**Nanobody against a dodecin domain-containing protein from Euzebyales**

The surface covered by this binder is a mix of strand and helix. One strand near the start of the target offers its edge and its exposed backbone, and a neighbouring helix adds acidic and basic side chains, with a short arginine-bearing loop beside it. The target is a dodecin domain-containing protein from Euzebyales, and the binder is a nanobody, a single antibody domain. The structures and effects described here are all computed, none measured: likely, but unverified.

Target sequence: MAVLNSIELQGVSETGWREAANEALSEAGRTLRHIRRMDVLGTSAAVGSDGAVTEYRAQVRLTFEVETAHEREGRAGATPQGRPPRAGR

Starting nanobody, the first baseline: DVQLVESGGGLVQPGGSLRLSCAASESISSIILLAWYRQGPGEQRELVAVISSIGSTLYADSVKGRFTISRDNAKNMVYLLMSNLRPEDTAVYYCNRSIGGPWGQGTQVTVSS

Predicted starting complex, target first:
Amino acid sequence: MAVLNSIELQGVSETGWREAANEALSEAGRTLRHIRRMDVLGTSAAVGSDGAVTEYRAQVRLTFEVETAHEREGRAGATPQGRPPRAGR
Amino acid sequence: DVQLVESGGGLVQPGGSLRLSCAASESISSIILLAWYRQGPGEQRELVAVISSIGSTLYADSVKGRFTISRDNAKNMVYLLMSNLRPEDTAVYYCNRSIGGPWGQGTQVTVSS
Repeated sequence: MAVLNSIELQGVSETGWREAANEALSEAGRTLRHIRRMDVLGTSAAVGSDGAVTEYRAQVRLTFEVETAHEREGRAGATPQGRPPRAGR
Repeated sequence: DVQLVESGGGLVQPGGSLRLSCAASESISSIILLAWYRQGPGEQRELVAVISSIGSTLYADSVKGRFTISRDNAKNMVYLLMSNLRPEDTAVYYCNRSIGGPWGQGTQVTVSS
């Protein structure tokens, strides 16, 4: 049975808050497998000396599945350098 | 691409402690997630710990309460403090931002009495 875990992170964008949240999700997908949920916890923006927004920021919580210790104990890799753990597993 | 180089491994007795280091070739302050992975003999590489750019952390169940991941953006370093080590923690440990690679040489940790 998979266990749900979560981690909070921040994405940034020059375009908008939706894009900032999507950046966080996209970057996390390089590291974490089986991301199932994104909660936007808050937004903020950096404002420049001319009053314009220079950076949109989105704090998100990503929830994802991980394998249990029982499942992990049964696994073995064939080639350590040739087959890294997969994203989205 | 940022280059990540692991160090600090060694031979320790059960119950011992060790701190692994991961040196980055460039700034890590904008890298959203950094992680430690490990691969034991005959096993697949598995996620051990994750740290975000805002300091949030996550650990595999098998290491919770014993391992601590941290990052020092000013020094471009990621650390893994391992305490109360057990023989099953024996593995090559890797630091990485992407599960798809590229992977460094890693650093060997051997826990044996």

Residues are numbered sequentially along each chain shown, not by an antibody scheme. In the starting model, the binder's second loop (CDR2) lies along the target strand running from Asn5 to Gln10. There Val50 sits on the target's Ile7, Ile54 on Glu8 and Leu9, and Leu58 on Asn5 and Phe64, while the side chains of Ser52 and Ser56 hydrogen-bond to the backbone of Glu8. CDR1 places Ile32 and Leu33 against the target helix around Glu27, Ala28 and Thr31. CDR3 brings Arg97 to Glu27 and Ile99 to the loop at Arg33. From the framework, Glu46 pairs with the target's Arg72.

Step 1. Under Ile99Val, binding to the target is predicted to be essentially unaffected, and the baseline stays as it is. Ile99 is in CDR3, where its backbone hydrogen-bonds with the backbone of the target's Arg30 and its side chain rests on Arg33, Arg86 and Ala87. Val99 keeps the backbone bond and the contact with Arg33 but gives up Arg86 and Ala87, while the pose shifts and Ser98 comes to rest on Arg30. Valine is only slightly smaller and just as greasy, which probably explains the small effect.

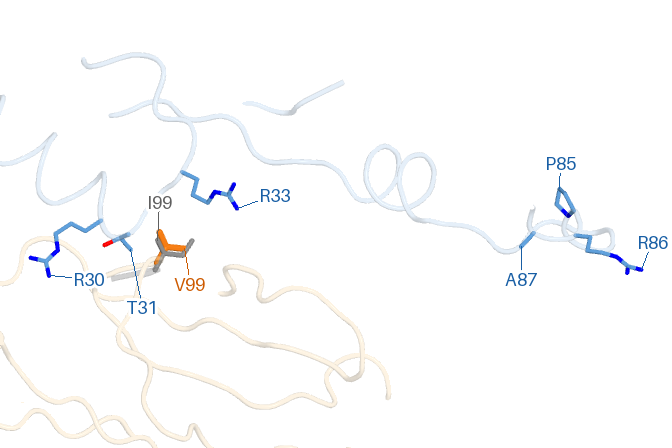
Close-up of Ile99Val near the target's Arg30, Arg33, Arg86 and Ala87, with the old side chain in gray, the new one in orange and the target's residues in blue. These views use one predicted model apiece and draw its polar contacts as dashes; only those that persist from model to model count as bonds in the text.

Step 2. Change: Ser52Phe. Predicted effect on the binder's hold on the target: much looser. The mutation is dropped. Ser52, in the middle of CDR2, uses its small hydroxyl side chain to hydrogen-bond to the backbone of the target's Glu8. With Phe52 the model finds no placement it can trust, so no new contacts can be read. A likely reason is that phenylalanine is far bulkier than serine and cannot make that hydrogen bond with its side chain.

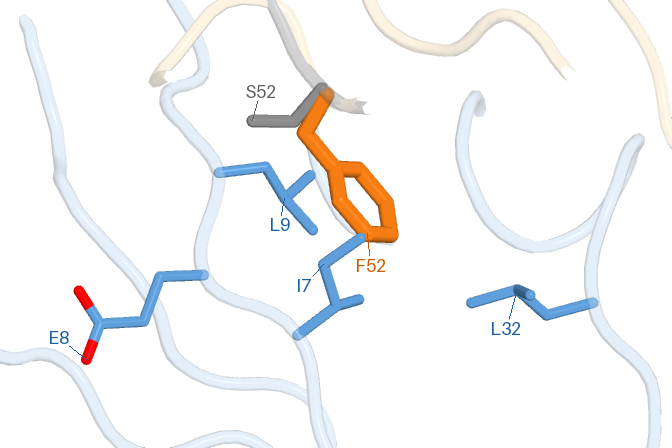
Close-up of Ser52Phe, laid onto the baseline's pose, beside the target's Ile7, Glu8, Leu9 and Leu32.

Step 3. Judged against the baseline, Arg97Lys is predicted to confer no real change in binding to the target, and Arg97 remains. This CDR3 residue forms a salt bridge with the target's Glu27, lies close to the like-charged Arg30, and hydrogen-bonds through its own backbone to Thr31. Lys97 keeps the positive charge but makes only a marginal contact with Thr31. The pose shifts, and elsewhere the salt bridge from Glu46 to Arg72 and the contact of Ser56 with Ile7 disappear. On contacts alone a loss would be expected, so they do not explain the level result.

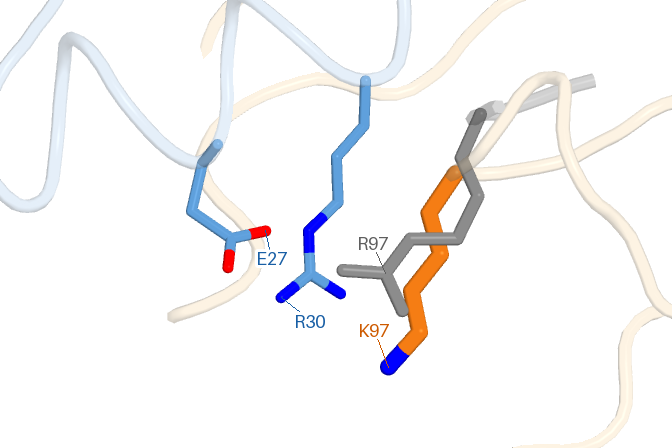
Close-up of Arg97Lys with the target's Glu27 and Arg30.

Step 4. Under Ile54Gly, binding to the target is predicted to be worse, so the baseline keeps Ile54. This residue, near the tip of CDR2, lays its greasy side chain on the target's Glu8 and Leu9. Gly54 has no side chain to put there, and the model no longer gives a dependable pose. The plainest inference is that the nonpolar cover over Leu9 is missed.

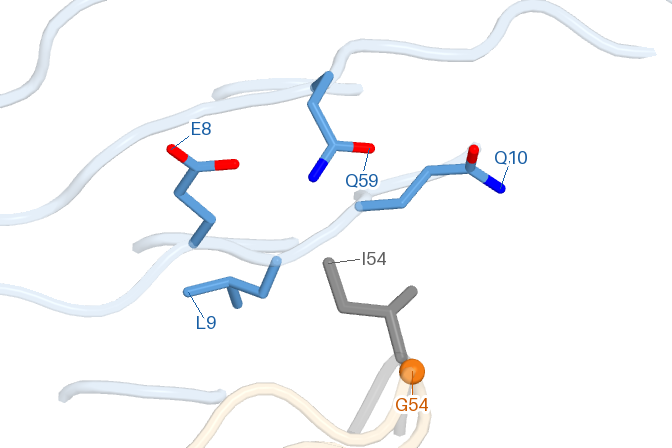
Close-up of Ile54Gly beside the target's Glu8, Leu9, Gln10 and Gln59.

Step 5. Change: Ser56Gly. Predicted effect on the binder's hold on the target: neither tighter nor looser, to any meaningful degree. The baseline is unchanged. Ser56, further along CDR2, touches the target's Ile7 and Glu8, and its side chain hydrogen-bonds to the backbone of Glu8. Gly56 loses that bond and only grazes the same residues as the pose shifts. The serine's hydrogen bond therefore seems to contribute little here, perhaps because the rest of the loop can adjust.

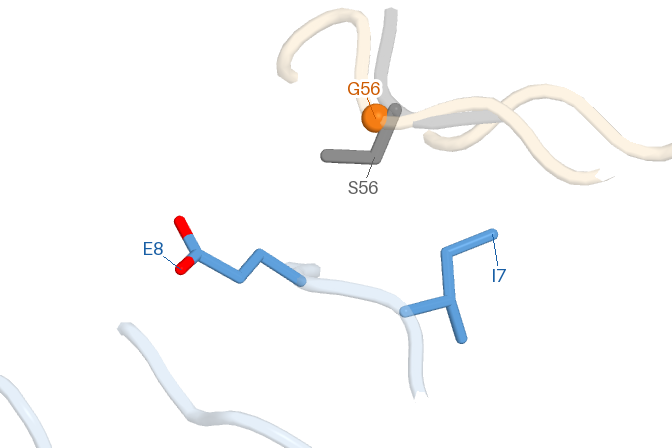
Close-up of Ser56Gly with the target's Ile7 and Glu8.

Step 6. Judged against the baseline, Ser52Asn is predicted to confer diminished binding to the target, and Ser52 stays. As before, the serine side chain is bonded to the backbone of the target's Glu8. Asparagine is also polar and could in principle form hydrogen bonds, yet the model cannot place the Asn52 variant with confidence. Since polarity is retained, the larger size of asparagine is the more likely problem.

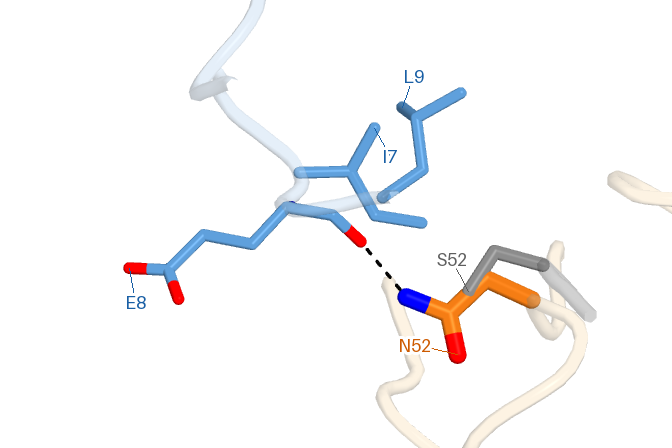
Close-up of Ser52Asn beside the target's Ile7, Glu8 and Leu9.

Step 7. Under Ser56Val, binding to the target is predicted to be much worse, and the mutation is not carried forward. Ser56 starts with its contacts to the target's Ile7 and Glu8 and its side-chain bond to the Glu8 backbone. Val56 cannot make that bond, and no reliable pose emerges. But Gly56 lacks the bond too and is predicted to cost almost nothing, so the added nonpolar bulk of valine is the likelier cause.

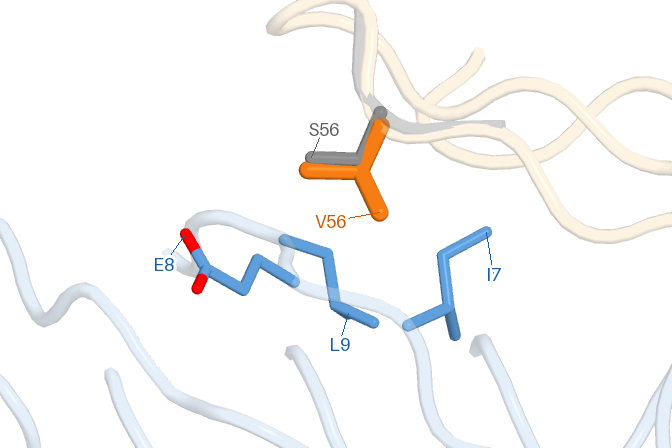
Close-up of Ser56Val, laid onto the baseline's pose, near the target's Ile7, Glu8 and Leu9.

Step 8. Change: Leu58Ile. Predicted effect on the binder's hold on the target: about the same, neither tighter nor looser. Leu58 remains in the baseline. It sits at the far end of CDR2, against the target's Asn5 and Phe64. Ile58 stays on Phe64 but trades Asn5 for Ile7, and Ser56 loses its own contact with Ile7. The two side chains are equally greasy and alike in size, which fits the flat result.

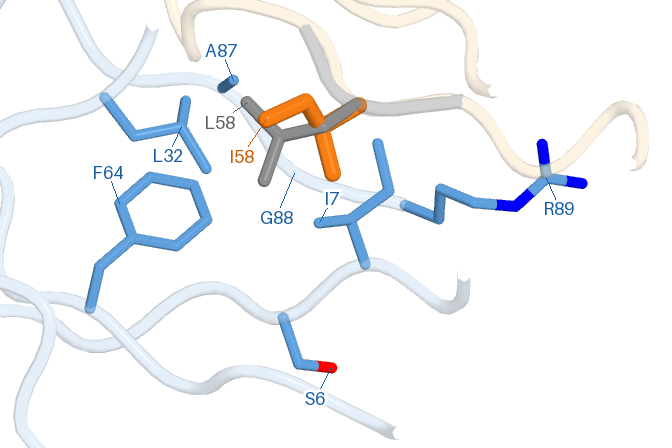
Close-up of Leu58Ile among target residues including Ser6, Ile7 and Phe64.

Step 9. Judged against the baseline, Ser52His is predicted to confer greatly diminished binding to the target, and it is set aside. The residue replaced is again the CDR2 serine whose side chain bonds to the backbone of the target's Glu8. His52 is polar but much larger, and the model offers no pose worth interpreting. As with Phe52 and Asn52, lack of room for a bigger side chain is a reasonable inference.

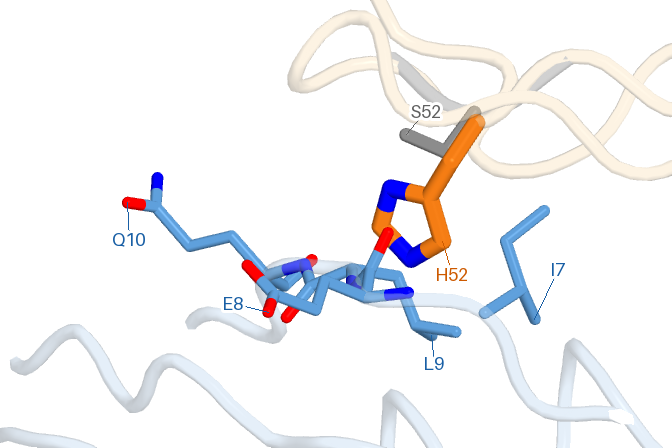
Close-up of Ser52His, laid onto the baseline's pose, with the target's Ile7, Glu8, Leu9 and Gln10.

Step 10. Under Leu33Lys, binding to the target is predicted to be far worse, so Leu33 stays. This CDR1 residue lies on the target's Ala28, Thr31 and Leu32, a largely nonpolar patch at the end of the helix. No trustworthy pose is found for Lys33. Placing a charged group where a greasy one was covering alanine and leucine probably accounts for the loss.

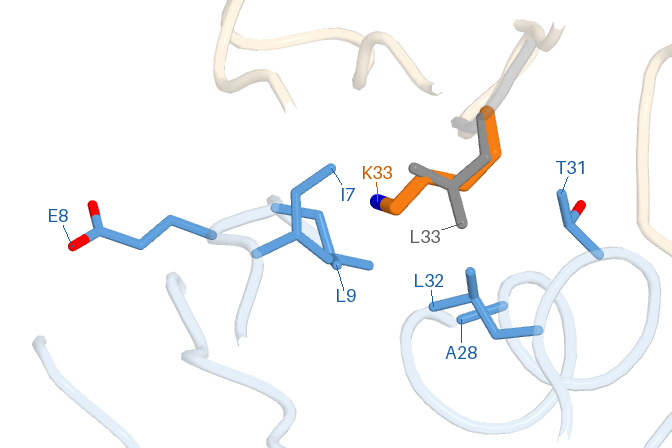
Close-up of Leu33Lys, laid onto the baseline's pose, near the target's Ala28, Thr31 and Leu32.

Step 11. Change: Ser98Thr. Predicted effect on the binder's hold on the target: essentially none, neither tighter nor looser. Ser98 is kept. In CDR3 it makes only a glancing contact with the target's Arg30. Thr98 rests on Arg30 more fully and hydrogen-bonds to it, though the pose shifts as well. The closer contact brings no predicted gain, and the listed contacts do not show why.

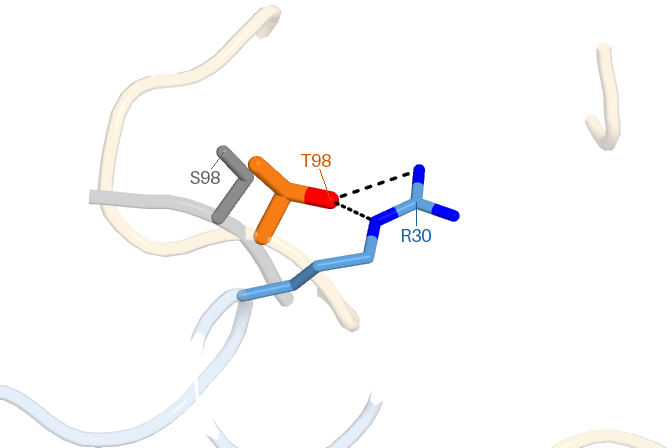
Close-up of Ser98Thr beside the target's Arg30.

Step 12. Judged against the baseline, Ser53Asn is predicted to confer much improved binding to the target, and it becomes part of the new baseline. Ser53, at the tip of CDR2, scarcely meets the target's Gln10. Asn53 lies against Gln10, and its side chain hydrogen-bonds to the Gln10 backbone. The pose shifts, with Ser52 gaining contact with Ile7 while Ser56 loses it. The longer, polar asparagine probably helps by reaching backbone that serine leaves unused.

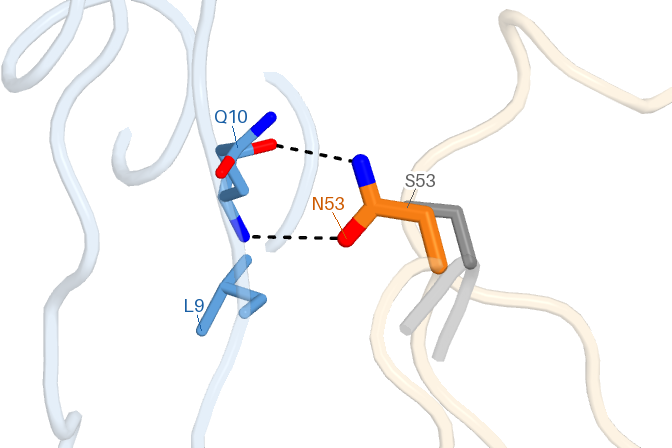
Close-up of Ser53Asn with the target's Leu9 and Gln10.

Step 13. Under Ser52Asn, now tried alongside Asn53, binding to the target is predicted to be far worse, and the baseline stands. Ser52 here touches the target's Ile7 and Leu9 as well as bonding through its side chain to the Glu8 backbone. With Asn52 the model again has no confident placement. The neighbouring asparagine does not make this one tolerable, in keeping with a site that favors a small residue.

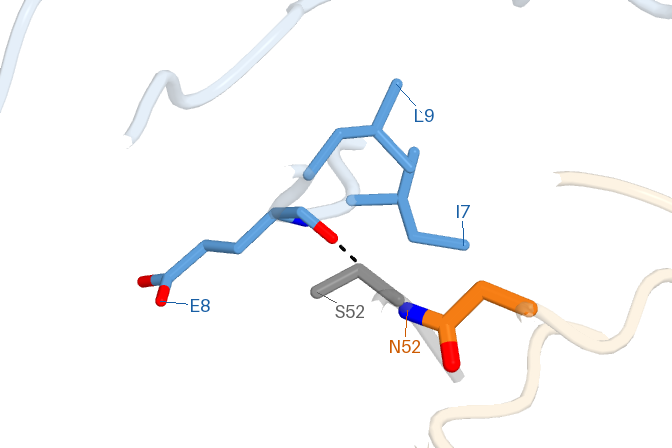
Close-up of Ser52Asn in the Asn53 background, near the target's Ile7, Glu8 and Leu9.

Step 14. Change: Ser56Gly, repeated on the Asn53 baseline. Predicted effect on the binder's hold on the target: much as before, neither tighter nor looser. The serine is retained. It rests on the target's Glu8 and bonds through its side chain to the Glu8 backbone; Gly56 drops the bond and merely brushes Ile7 and Glu8, with a shift in pose. The serine's bond again looks dispensable.

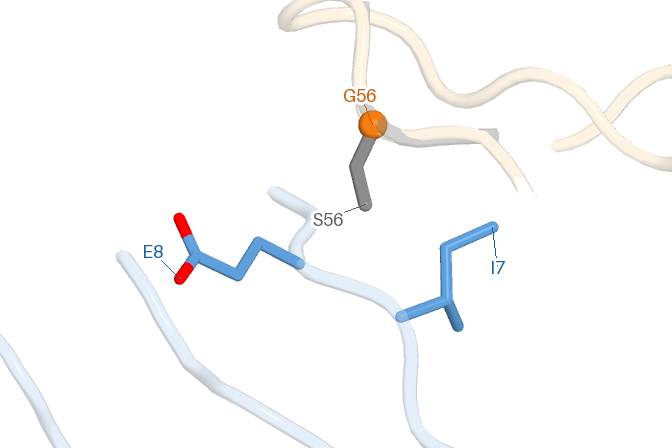
Close-up of Ser56Gly in the Asn53 background, with the target's Ile7 and Glu8.

Step 15. Judged against the baseline, Ile54Asn is predicted to confer strongly diminished binding to the target, and Ile54 stays. In this baseline the isoleucine covers the target's Glu8, Leu9 and Gln59. Asn54 holds on to Leu9 alone. A polar side chain is a poor substitute for a greasy one over leucine, which would also fit the loss predicted for Gly54.

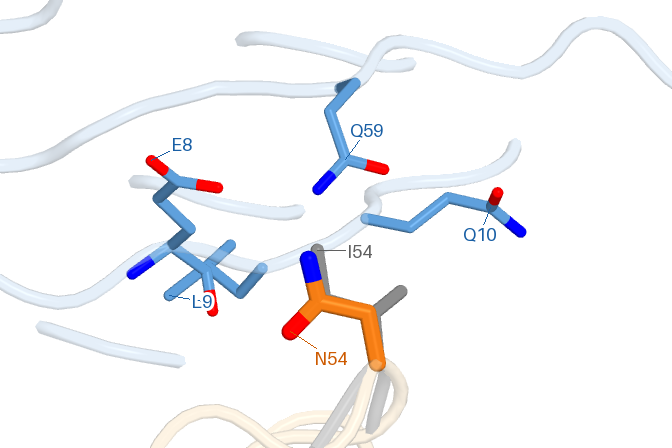
Close-up of Ile54Asn beside the target's Glu8, Leu9, Gln10 and Gln59.

Step 16. Under Ser98Asp, binding to the target is predicted to be better, and the mutation joins the baseline beside Asn53. Ser98 only skims the target's Arg30, whereas Asp98 rests on it and forms a salt bridge. Nearby, Arg97 also settles on Arg30 and gains a backbone-to-backbone hydrogen bond with Thr31, and Leu58 reaches Ser6. The simplest inference is that a negative charge suits the positive arginine, something the uncharged Thr98 could not supply.

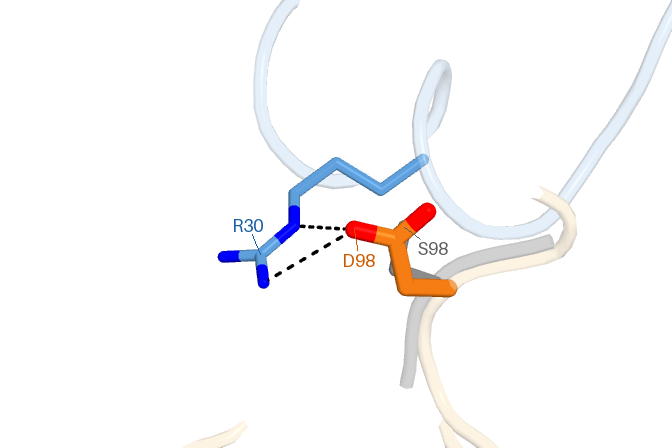
Close-up of Ser98Asp with the target's Arg30.

Step 17. Change: Arg97Leu. Predicted effect on the binder's hold on the target: looser. The baseline keeps Arg97, which bridges to the target's Glu27, rests on Arg30 and hydrogen-bonds with Thr31 through its backbone. Leu97 retains a backbone bond to Thr31 but loses the salt bridge and the contact with Arg30. It also removes a like charge from beside Arg30, but that does not make up for the loss. Leucine cannot pair with an acid, whereas lysine, which cost nothing in the earlier baseline, at least keeps the charge.

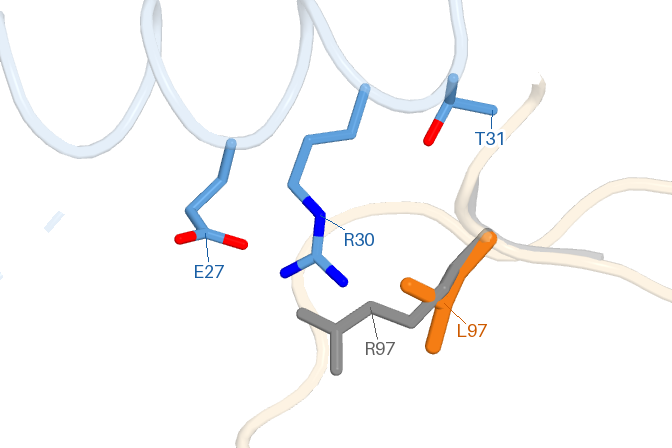
Close-up of Arg97Leu near the target's Glu27, Arg30 and Thr31.

Step 18. Judged against the baseline, Leu58Asn is predicted to confer improved binding to the target, and it is carried forward. Leu58 lies on the target's Asn5, Ser6 and Phe64. Asn58 still rests on Asn5 and Phe64, and adds hydrogen bonds to Asn5 and, through its side chain, to the backbone of Ser6. A polar side chain probably suits these polar neighbours better than a purely greasy one, while Leu58Ile offered no such change in character.

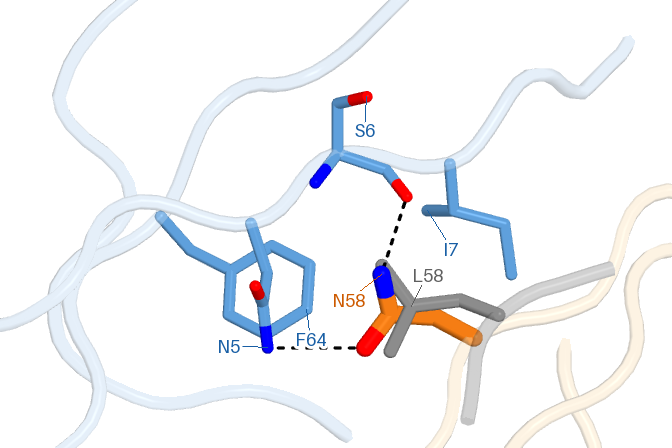
Close-up of Leu58Asn with the target's Asn5, Ser6, Ile7 and Phe64.

The best design overall is the one reached at step 18. It carries Ser53Asn/Leu58Asn/Ser98Asp, and its binding is predicted to be far better than that of the starting nanobody.

Final nanobody: DVQLVESGGGLVQPGGSLRLSCAASESISSIILLAWYRQGPGEQRELVAVISNIGSTNYADSVKGRFTISRDNAKNMVYLLMSNLRPEDTAVYYCNRDIGGPWGQGTQVTVSS

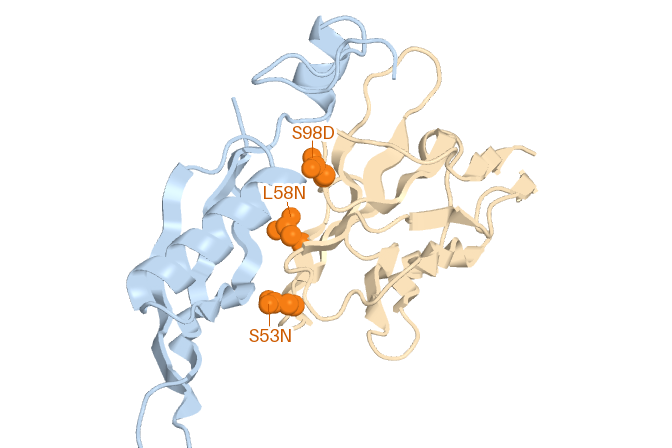
The whole final complex, with the target in pale blue, the binder in pale orange and the side chains that differ from the start shown as orange spheres.

What this target wants from a binder, as far as the predictions go, is a CDR2 that follows the strand from Asn5 to Gln10 closely and a CDR3 that answers the charges on the helix. Along the strand, the predictions favor polar side chains that can reach the target's backbone: asparagine at 53 for Gln10, and asparagine at 58 for Ser6 and the neighbouring Asn5. Between them, position 52 favors small serine, with every larger residue tried there predicted to do worse. Position 56 accepts serine or glycine but not valine. Position 54 calls for a greasy side chain over Leu9, and position 33 likewise favors leucine over lysine against Ala28 and Leu32.

On the helix, an acid at 98 suits Arg30, and a positive charge at 97 suits Glu27, with arginine the safer choice because lysine was tried only in the starting background. Position 99 tolerates isoleucine or valine. Ile32, Tyr37 and Glu46 also touch the target but were never varied, so their importance remains open. The predictions advise against bulk at 52, nonpolar bulk at 56, loss of greasy cover at 54, and a buried charge at 33.